Mutating a minibinder against a Pseudomonas recombinase family protein

Target, a Pseudomonas recombinase family protein or one domain of it: MRTLAYVSTNSLSTEIQRCEIAQLHNVEHWFADEALSESVSVLEQPGFMDALKFARRGDTLIVHSIQSLGKCSLELFDALKALRAKGANVISVQEGFDLSSPQAKAFLKTAGGLAQLKRIISGGQNSTAKRANH

Starting minibinder: REREKKREQFLRLFSFLVKDIKELFREAKRKFGDDGDDLIFSFFSSIADSFSDDSDDDDDDDDDDDYPERLFLSPLLFLFLRILAR

Computed backbone of the complex, before any changes:
């Protein structure tokens, strides 16, 4: 089973994130993005997409904080769903988040409900593309 | 004690949800008025039912105390609904 890591510039530099992850985990493959574009989700970031493509069933992806996966609960939900569909686990160092845990299951159910509710509120039943504002 | 650290880290995740819920609540009130409140309440009641439905378990069966997802989600969801109902 492989241990992967993803780091992305936010309020904490990727160098610090990498050091803190490496102190806790033996990372076999690192993936990184410099900074998120203001309008692009992590699922469109090249470093994260490389990590997602590289991930296999049974792999674990370490992030420093769940904020590396998204700026809001909807973006987090989408990123975590994609990783779970690969059969990969996700662990965050700061929050102690573990995708296999009951807490993650609860978060995903709540975030999924919020995504549905946002779709209804934002302009009707099929406004899933409204996040891109296009 | 170790559970205390887990709860503190988990509260950071919870505040993340609260911010998103408050934003959605304001949008719903703006677009649908009082119907928006009912819409939000209906969705969270449905989510709460999926976590606290007793059809999945027999209470006499000695449920293990290690089901933190039930303990975590029910109180937090209830708080969310009370905040949003204001």
């Amino acid at each position: 089973m492989r241990t992967l890591a993803y780091v992305s510039t936010n309020s904490l530099s990727t160098e610090i994130q990498r050091c803190e992850i490496a102190q806790l985990h033996n990372v076999e493959h690192w993936f990184a993005d410099e900074a998120l574009s203001e309008s692009v989700s992590v699922l469109e970031q090249p470093g994260f997409m490389d990590a997602l493509k590289f991930a296999r069933r049974g792999d674990t992806l370490i992030v420093h904080s769940i904020q590396s996966l998204g700026k809001c609960s909807l973006e987090l939900f989408d990123a975590l769903k994609a990783l779970r569909a690969k059969g990969a686990n996700v662990i965050s160092v700061q929050e102690g988040f573990d995708l296999s845990s009951p807490q993650a299951k609860a978060f995903l159910k709540t975030a999924g409900g919020l995504a549905q509710l946002k779709r209804i509120i934002s302009g009707g039943q099929n406004s899933t593309a409204k996040r891109a504002n296009h | 004690r170790e559970r205390e650290k887990k709860r503190e880290q988990f509260l950071r995740l919870f505040s993340f949800l609260v911010k998103d819920i408050k934003e959605l609540f304001r949008e719903a009130k703006r677009k649908f008025g009082d119907d928006g409140d009912d819409l939000i309440f209906s969705f969270f009641s449905s989510i709460a039912d999926s976590f606290s439905d007793d059809s999945d378990d027999d209470d006499d069966d000695d449920d293990d105390d290690d089901y933190p997802e039930r303990l975590f989600l029910s109180p937090l969801l209830f708080l969310f609904l009370r905040i949003l109902a204001r």

All structures and binding changes described here were computed, and none was observed in an experiment.

The first candidate carried Q9I+F16D in the binder's first helix, where the old residues' contacts were unknown because the starting design could not be placed reliably. Predicted affinity rose, making this the parent. Ile9 rested against target Ile66 and Glu95, while Asp16 grazed target Ser73. Added hydrophobic contact may have helped, though neither mutation was tested alone.

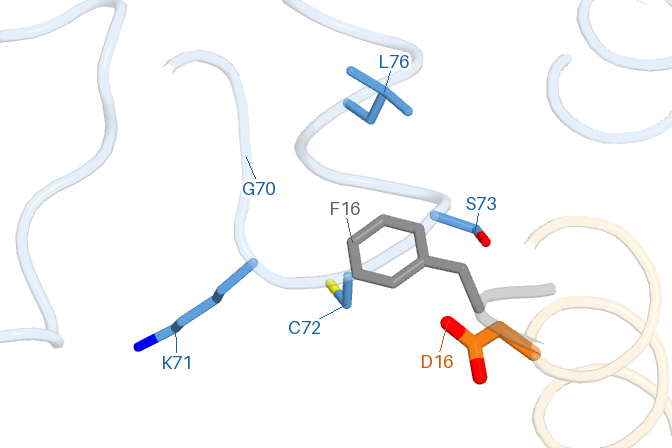
F16D beside target Lys71, Cys72 and Ser73, with the old side chain gray, the new one orange and target residues blue. In every panel, a dashed line is a polar contact in that particular model; the text follows the consensus of the predictions, so the two can differ.

L24T changed a first-helix leucine lying against target Leu114, Leu117, Lys118 and Ile121. Predicted affinity rose, and the mutation was kept. Thr24 retained only the leucine contacts, but binder Asp20 gained a salt bridge to target Lys118, and binder Leu39 and Ile47 reached target Ile120 and Thr110. The smaller side chain perhaps let its neighbors settle closer.

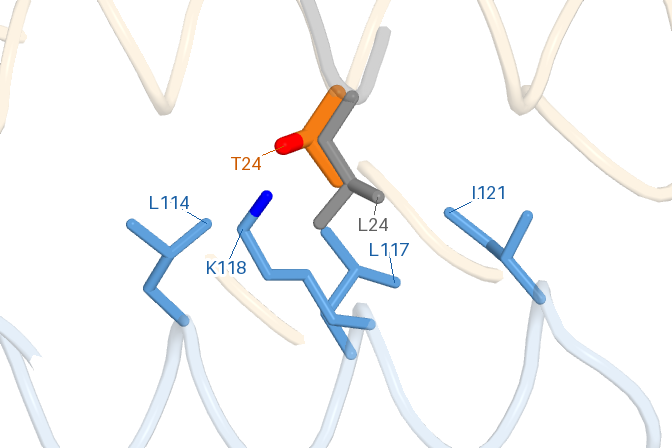
L24T with target Leu114, Leu117, Lys118 and Ile121.

L17I+E27D+F43V altered Leu17, which touched target Phe107, Thr110 and Ala111; Glu27, on target Ile121; and second-helix Phe43, on target Gly113, Leu114 and Leu117. Predicted affinity fell. Ile17 traded Thr110 for target Ser73, Asp27 barely reached Ile121, and Val43 kept only Gly113. Uncovering the target's leucines was a plausible cost.

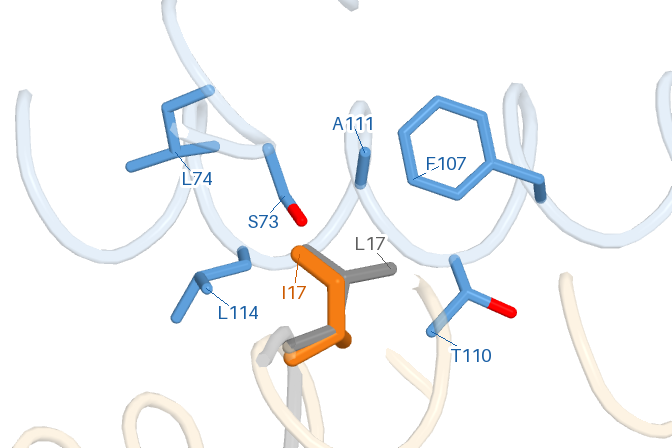
L17I with target Ser73, Phe107, Thr110 and Ala111.

In K6Q+T24I+L73W, Lys6 had brushed target Glu95, Gly96 and Asp98, Thr24 had met target Leu114 and Leu117, and the binder's loop residue Leu73 had grazed target Ala106. Predicted affinity held about level, so the parent stayed. Gln6 remained peripheral and Trp73 found no partner. Ile24 reached target Lys118 while binder Asp20 lost its salt bridge there, suggesting that bulk at position 24 competed with that pairing.

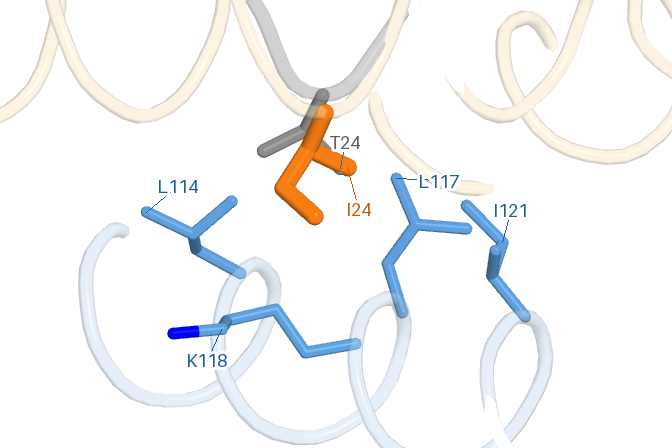
T24I with target Leu114, Leu117 and Lys118.

K31F+F32A+E69D replaced Lys31, hydrogen-bonded to the backbone of target Ile121; Phe32, packed against that isoleucine; and loop residue Glu69, on target Pro102. The result was a fall in predicted affinity. Phe31, whose ring cannot donate that bond, lay against target Gln125, while Ala32 and Asp69 made no lasting contact. Releasing Ile121 probably contributed.

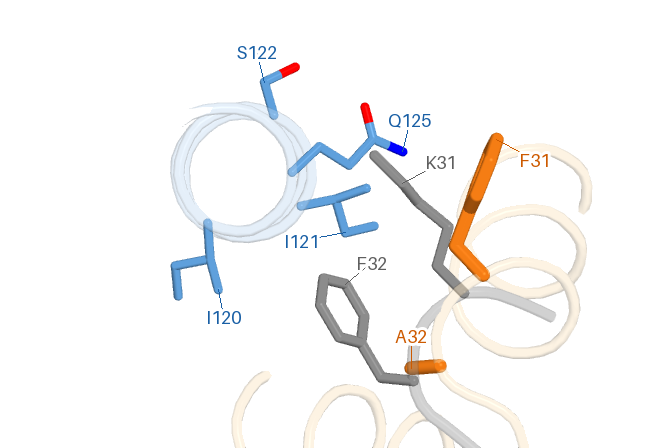
K31F+F32A with target Ile120, Ile121 and Gln125.

R82E reversed a third-helix charge that had no steady contact with the target. Predicted affinity hardly moved, and the parent was retained. Glu82 also stayed clear. Elsewhere, binder Asp54 paired with target Lys109 and binder Glu27 left target Ile121, with no evident net benefit.

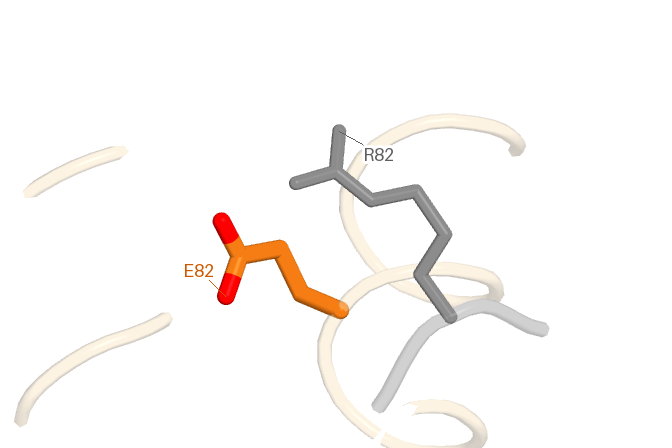
R82E, with no target residue near enough to draw.

F10L+E69M+L76N changed Phe10, which lay on target Phe97, Gln103 and Ala104, along with Glu69, on target Pro102, and the binder's noncontacting Leu76. Predicted affinity was essentially unchanged, and nothing was carried forward. Leu10 only skimmed target Ile66, and Met69 and Asn76 had no partners. The contacts did not explain why these losses were tolerated.

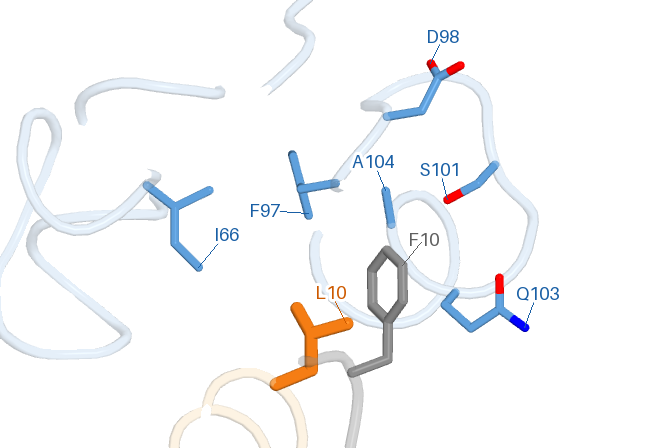
F10L with target Ile66, Phe97, Gln103 and Ala104.

K6R+L76M+I83M combined a change at Lys6, loosely touching target Glu95, Gly96 and Asp98, with two at third-helix positions lacking steady contacts. Predicted affinity rose, giving a new parent. Arg6 formed a salt bridge with Asp98 and a hydrogen bond to the Gly96 backbone, while neither methionine engaged the target. Arginine's broad, multi-donor tip suited this acidic loop and may explain the gain, though it was not tested alone.

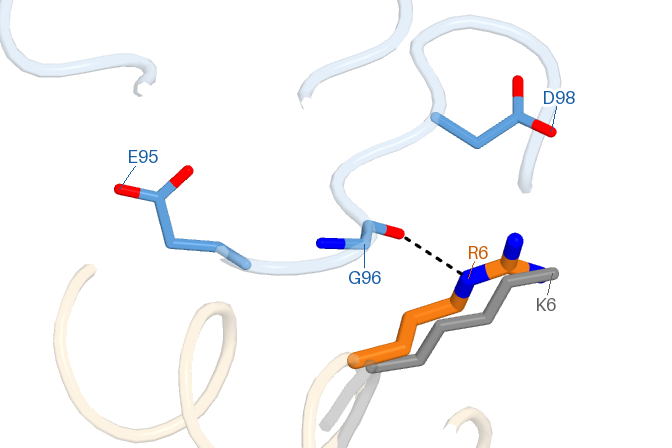
K6R with target Glu95, Gly96 and Asp98.

I21L+D53K changed first-helix Ile21, against target Leu114, and loop residue Asp53, then without a partner. Predicted affinity dropped. Leu21 still met Leu114 and Lys53 made no contact, but binder Phe43 lost Leu114 and binder Thr24 lost a hydrogen bond to target Lys118. Different branching at position 21 may have disturbed the neighboring side chains.

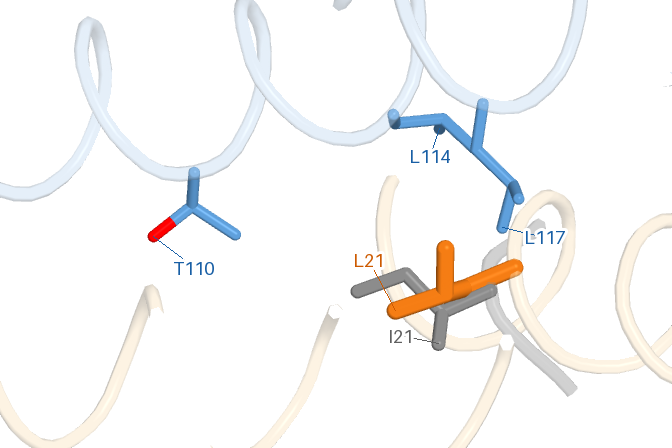
I21L with target Thr110, Leu114 and Leu117.

F25L+S50A+L79M altered Phe25, on target Leu117; second-helix Ser50, on target Lys109; and the noncontacting Leu79. Predicted affinity rose sharply, and all three mutations entered the parent. Leu25 only grazed Leu117, Ala50 stayed on Lys109, and Met79 remained off the interface. Farther away, binder Arg12 gained a salt bridge to target Glu95 and binder Leu13 reached target Gln103, while binder Ile9 and Phe10 shed contacts. The benefit may have been indirect, through repacking of the binder or alanine's preference for helices.

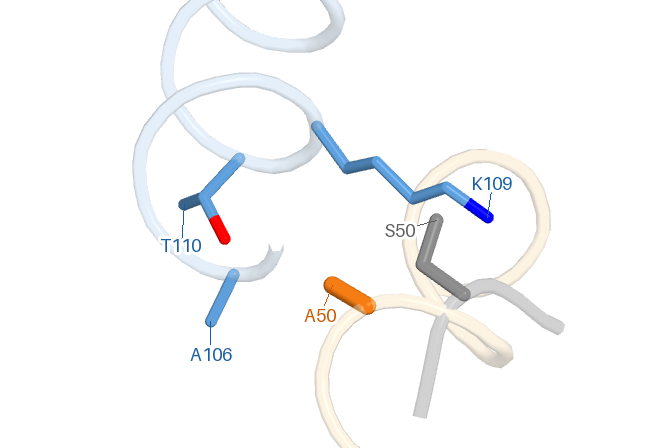
S50A with target Ala106, Lys109 and Thr110.

F10L+L13Y changed Phe10, now on target Gln103, and Leu13, nestled against target Phe97, Gln103 and Phe107. Predicted affinity fell steeply. Leu10 moved to target Glu95, and Tyr13 turned toward target Ile66, Gln67, Cys72 and Leu76, hydrogen-bonding to the backbone of target Gly70. Binder Arg12 lost its salt bridge. The tyrosine may have been too large for the leucine's site.

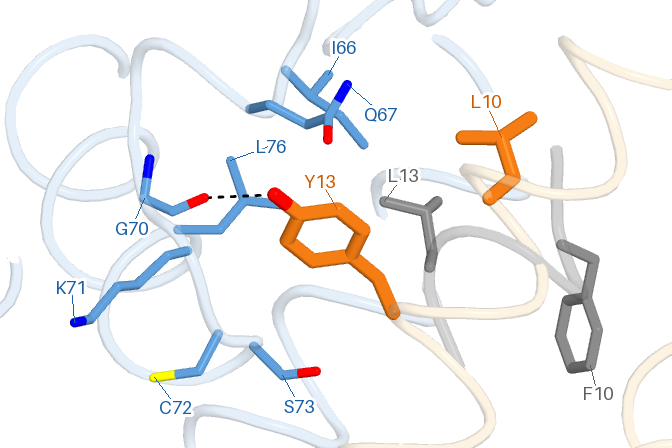
L13Y+F10L with target Ile66, Gln67, Gly70, Cys72 and Leu76.

R12Y+L39P+S46I replaced Arg12, paired with target Glu95, and two second-helix residues: Leu39, on target Ile120, and Ser46, just touching target Gly113. A large fall in predicted affinity followed, and the binder shifted. Ile46 met Gly113 and target Gln116, but Tyr12 and Pro39 had no steady contacts. Losing the charge pair and placing a proline in a helix, where it cannot donate a backbone hydrogen bond, were both plausible causes.

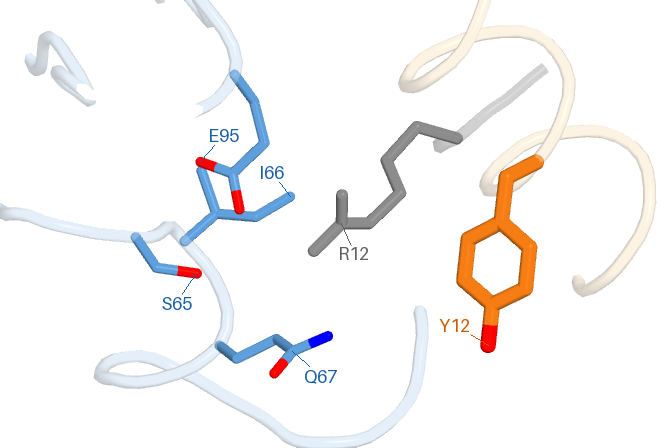
R12Y with target Ser65, Ile66, Gln67 and Glu95.

F14K+D20S+I47E changed Phe14, spanning target Ala106, Phe107 and Thr110; Asp20, paired with target Lys118 and touching target Leu114; and Ile47, on Thr110. Predicted affinity plunged and the pose moved. Lys14 lost contact, Ser20 only brushed Leu114, and Glu47 skimmed target Lys109 and Gly113. Charged side chains were probably ill suited to this largely nonpolar face, and serine could not replace the salt bridge.

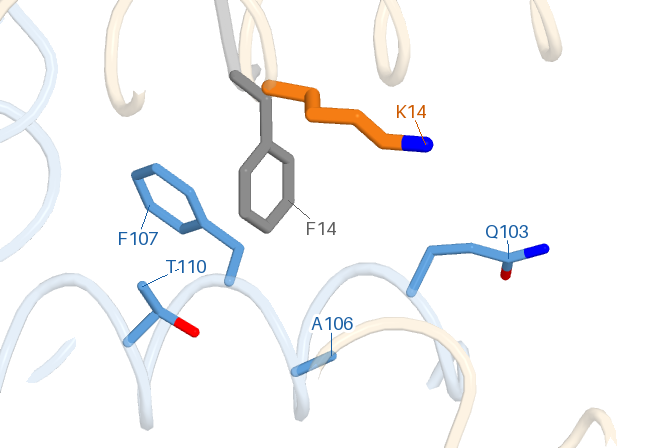
F14K with target Ala106, Phe107 and Thr110.

I21M+L39P altered Ile21 and Leu39, which rested on target Leu114 and Ile120, respectively. Predicted affinity was far lower, with the binder again displaced. Met21 kept Leu114, but Pro39 left Ile120 and binder Arg12 parted from target Glu95. Proline may have distorted the second helix, though methionine could share the blame.

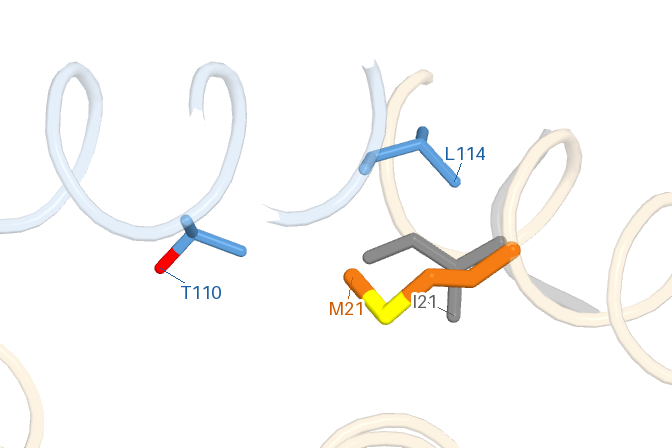
I21M with target Thr110 and Leu114.

F10L+I21M paired changes at Phe10, on target Gln103, and Ile21, on target Leu114. Predicted affinity fell a long way as the pose shifted. Leu10 went to target Glu95, displacing or at least replacing binder Arg12 there, while Met21 still touched Leu114. Since F10L had been tolerated in an earlier combination, either the flexible methionine was costly or Phe10 mattered more in this parent.

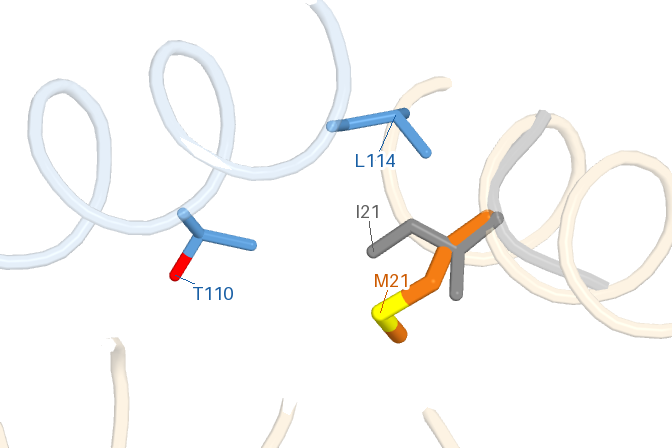
I21M, from F10L+I21M, with target Thr110 and Leu114.

L13Y alone replaced the leucine lying against target Phe97, Gln103 and Phe107. Predicted affinity fell heavily, showing that this mutation sufficed for a large loss. Tyr13 again lay by target Ile66, Gln67, Cys72 and Leu76, with hydrogen bonds involving target Gly70 and Ser73. Binder Arg12 lost target Glu95, and binder Phe14 lost target Thr110. The new bonds apparently could not repay the disrupted packing.

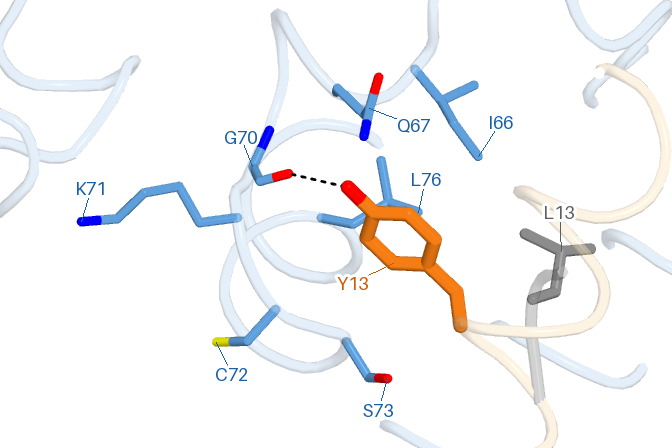
L13Y with target Ile66, Gln67, Gly70, Cys72, Ser73 and Leu76.

K31R+I47F+F51L changed Lys31, bonded to the backbone of target Ile121, plus second-helix Ile47 and Phe51, on target Thr110 and Ala106. There was a steep drop in predicted affinity, and the binder moved. Arg31 merely grazed Ile121, Phe47 grazed target Lys109 and Thr110, and Leu51 grazed Lys109. Although each residue kept its chemical class, the new shapes seemed to fit poorly.

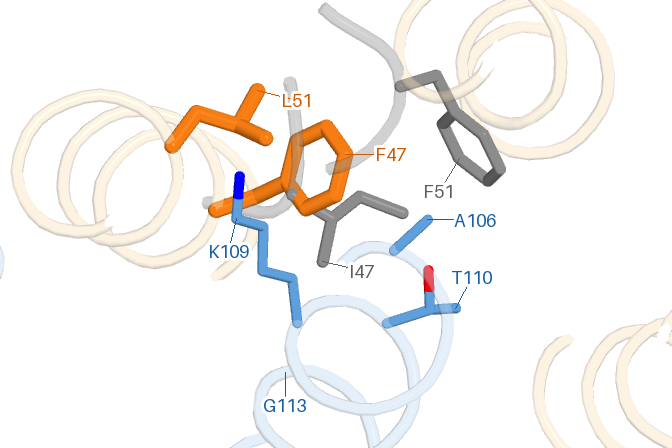
I47F+F51L with target Ala106, Lys109 and Thr110.

R6K+I9A+L13A shortened Arg6, now on target Gln103; Ile9, loosely touching target Glu95 through Phe97 and Gln103; and Leu13, on target Phe97, Gln103 and Phe107. Predicted affinity fell markedly. Lys6 and Ala9 settled on Glu95, which binder Arg12 lost, and Ala13 barely reached target Ser73 and Phe107. Alanine probably underfilled a site that tyrosine had overfilled, though the other mutations may have contributed.

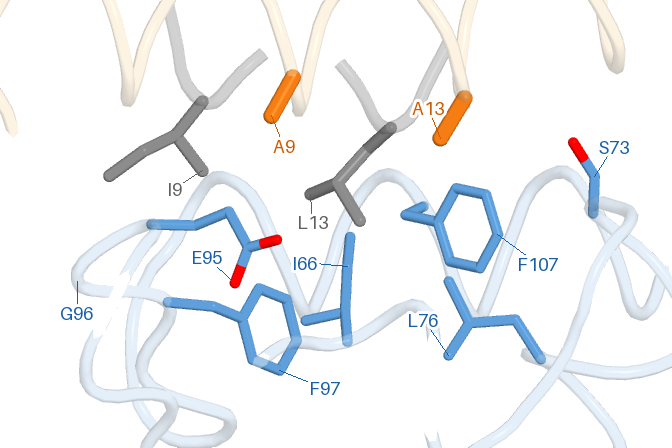
L13A+I9A with target Glu95, Gly96, Phe97 and Phe107.

The best design overall was the parent carrying K6R+Q9I+F16D+L24T+F25L+S50A+L76M+L79M+I83M, with a confidently modelled interface and far higher predicted affinity than the start.

Final minibinder: REREKRREIFLRLFSDLVKDIKETLREAKRKFGDDGDDLIFSFFSSIADAFSDDSDDDDDDDDDDDYPERLFLSPMLFMFLRMLAR

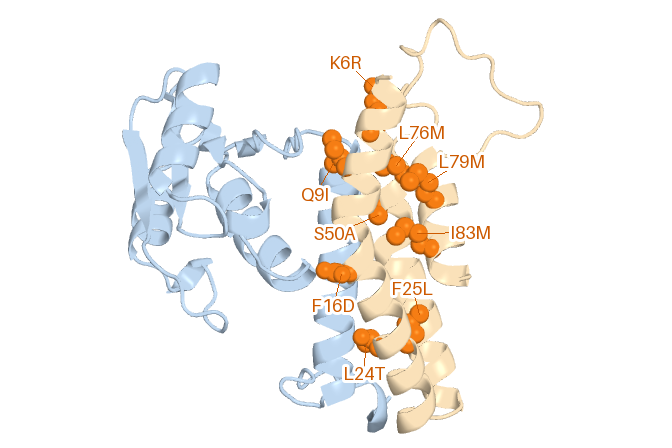
The final complex, with the target pale blue, the binder pale orange and side chains that differ from the start as orange spheres.

The predictions favor a binder that covers the target helix from Pro102 to Ile121 with well-fitted nonpolar side chains. Binder Leu13 had the clearest support, as a medium-sized residue against target Phe97, Gln103 and Phe107. Beside it, binder Phe10, Phe14, Leu17, Ile47 and Phe51 covered the stretch from target Gln103 to Ala111, joined by third-helix Met76 and Phe80. Farther along, binder Ile21, Phe43 and the small Thr24 met target Leu114 or Leu117, while binder Leu39 and Phe32 covered target Ile120 and Ile121.

Around this core, the predictions favor complementary polar groups: binder Arg12 for target Glu95, binder Asp20 for target Lys118, binder Asp49 and Asp53 for target Lys109 and Lys105, and binder Lys31 for the backbone of target Ile121. They argue against tyrosine at binder position 13 and, less certainly because those mutations came in groups, against alanine there, charges at 14 and 47, proline at 39, a small residue at 43, and even conservative replacements of Ile21.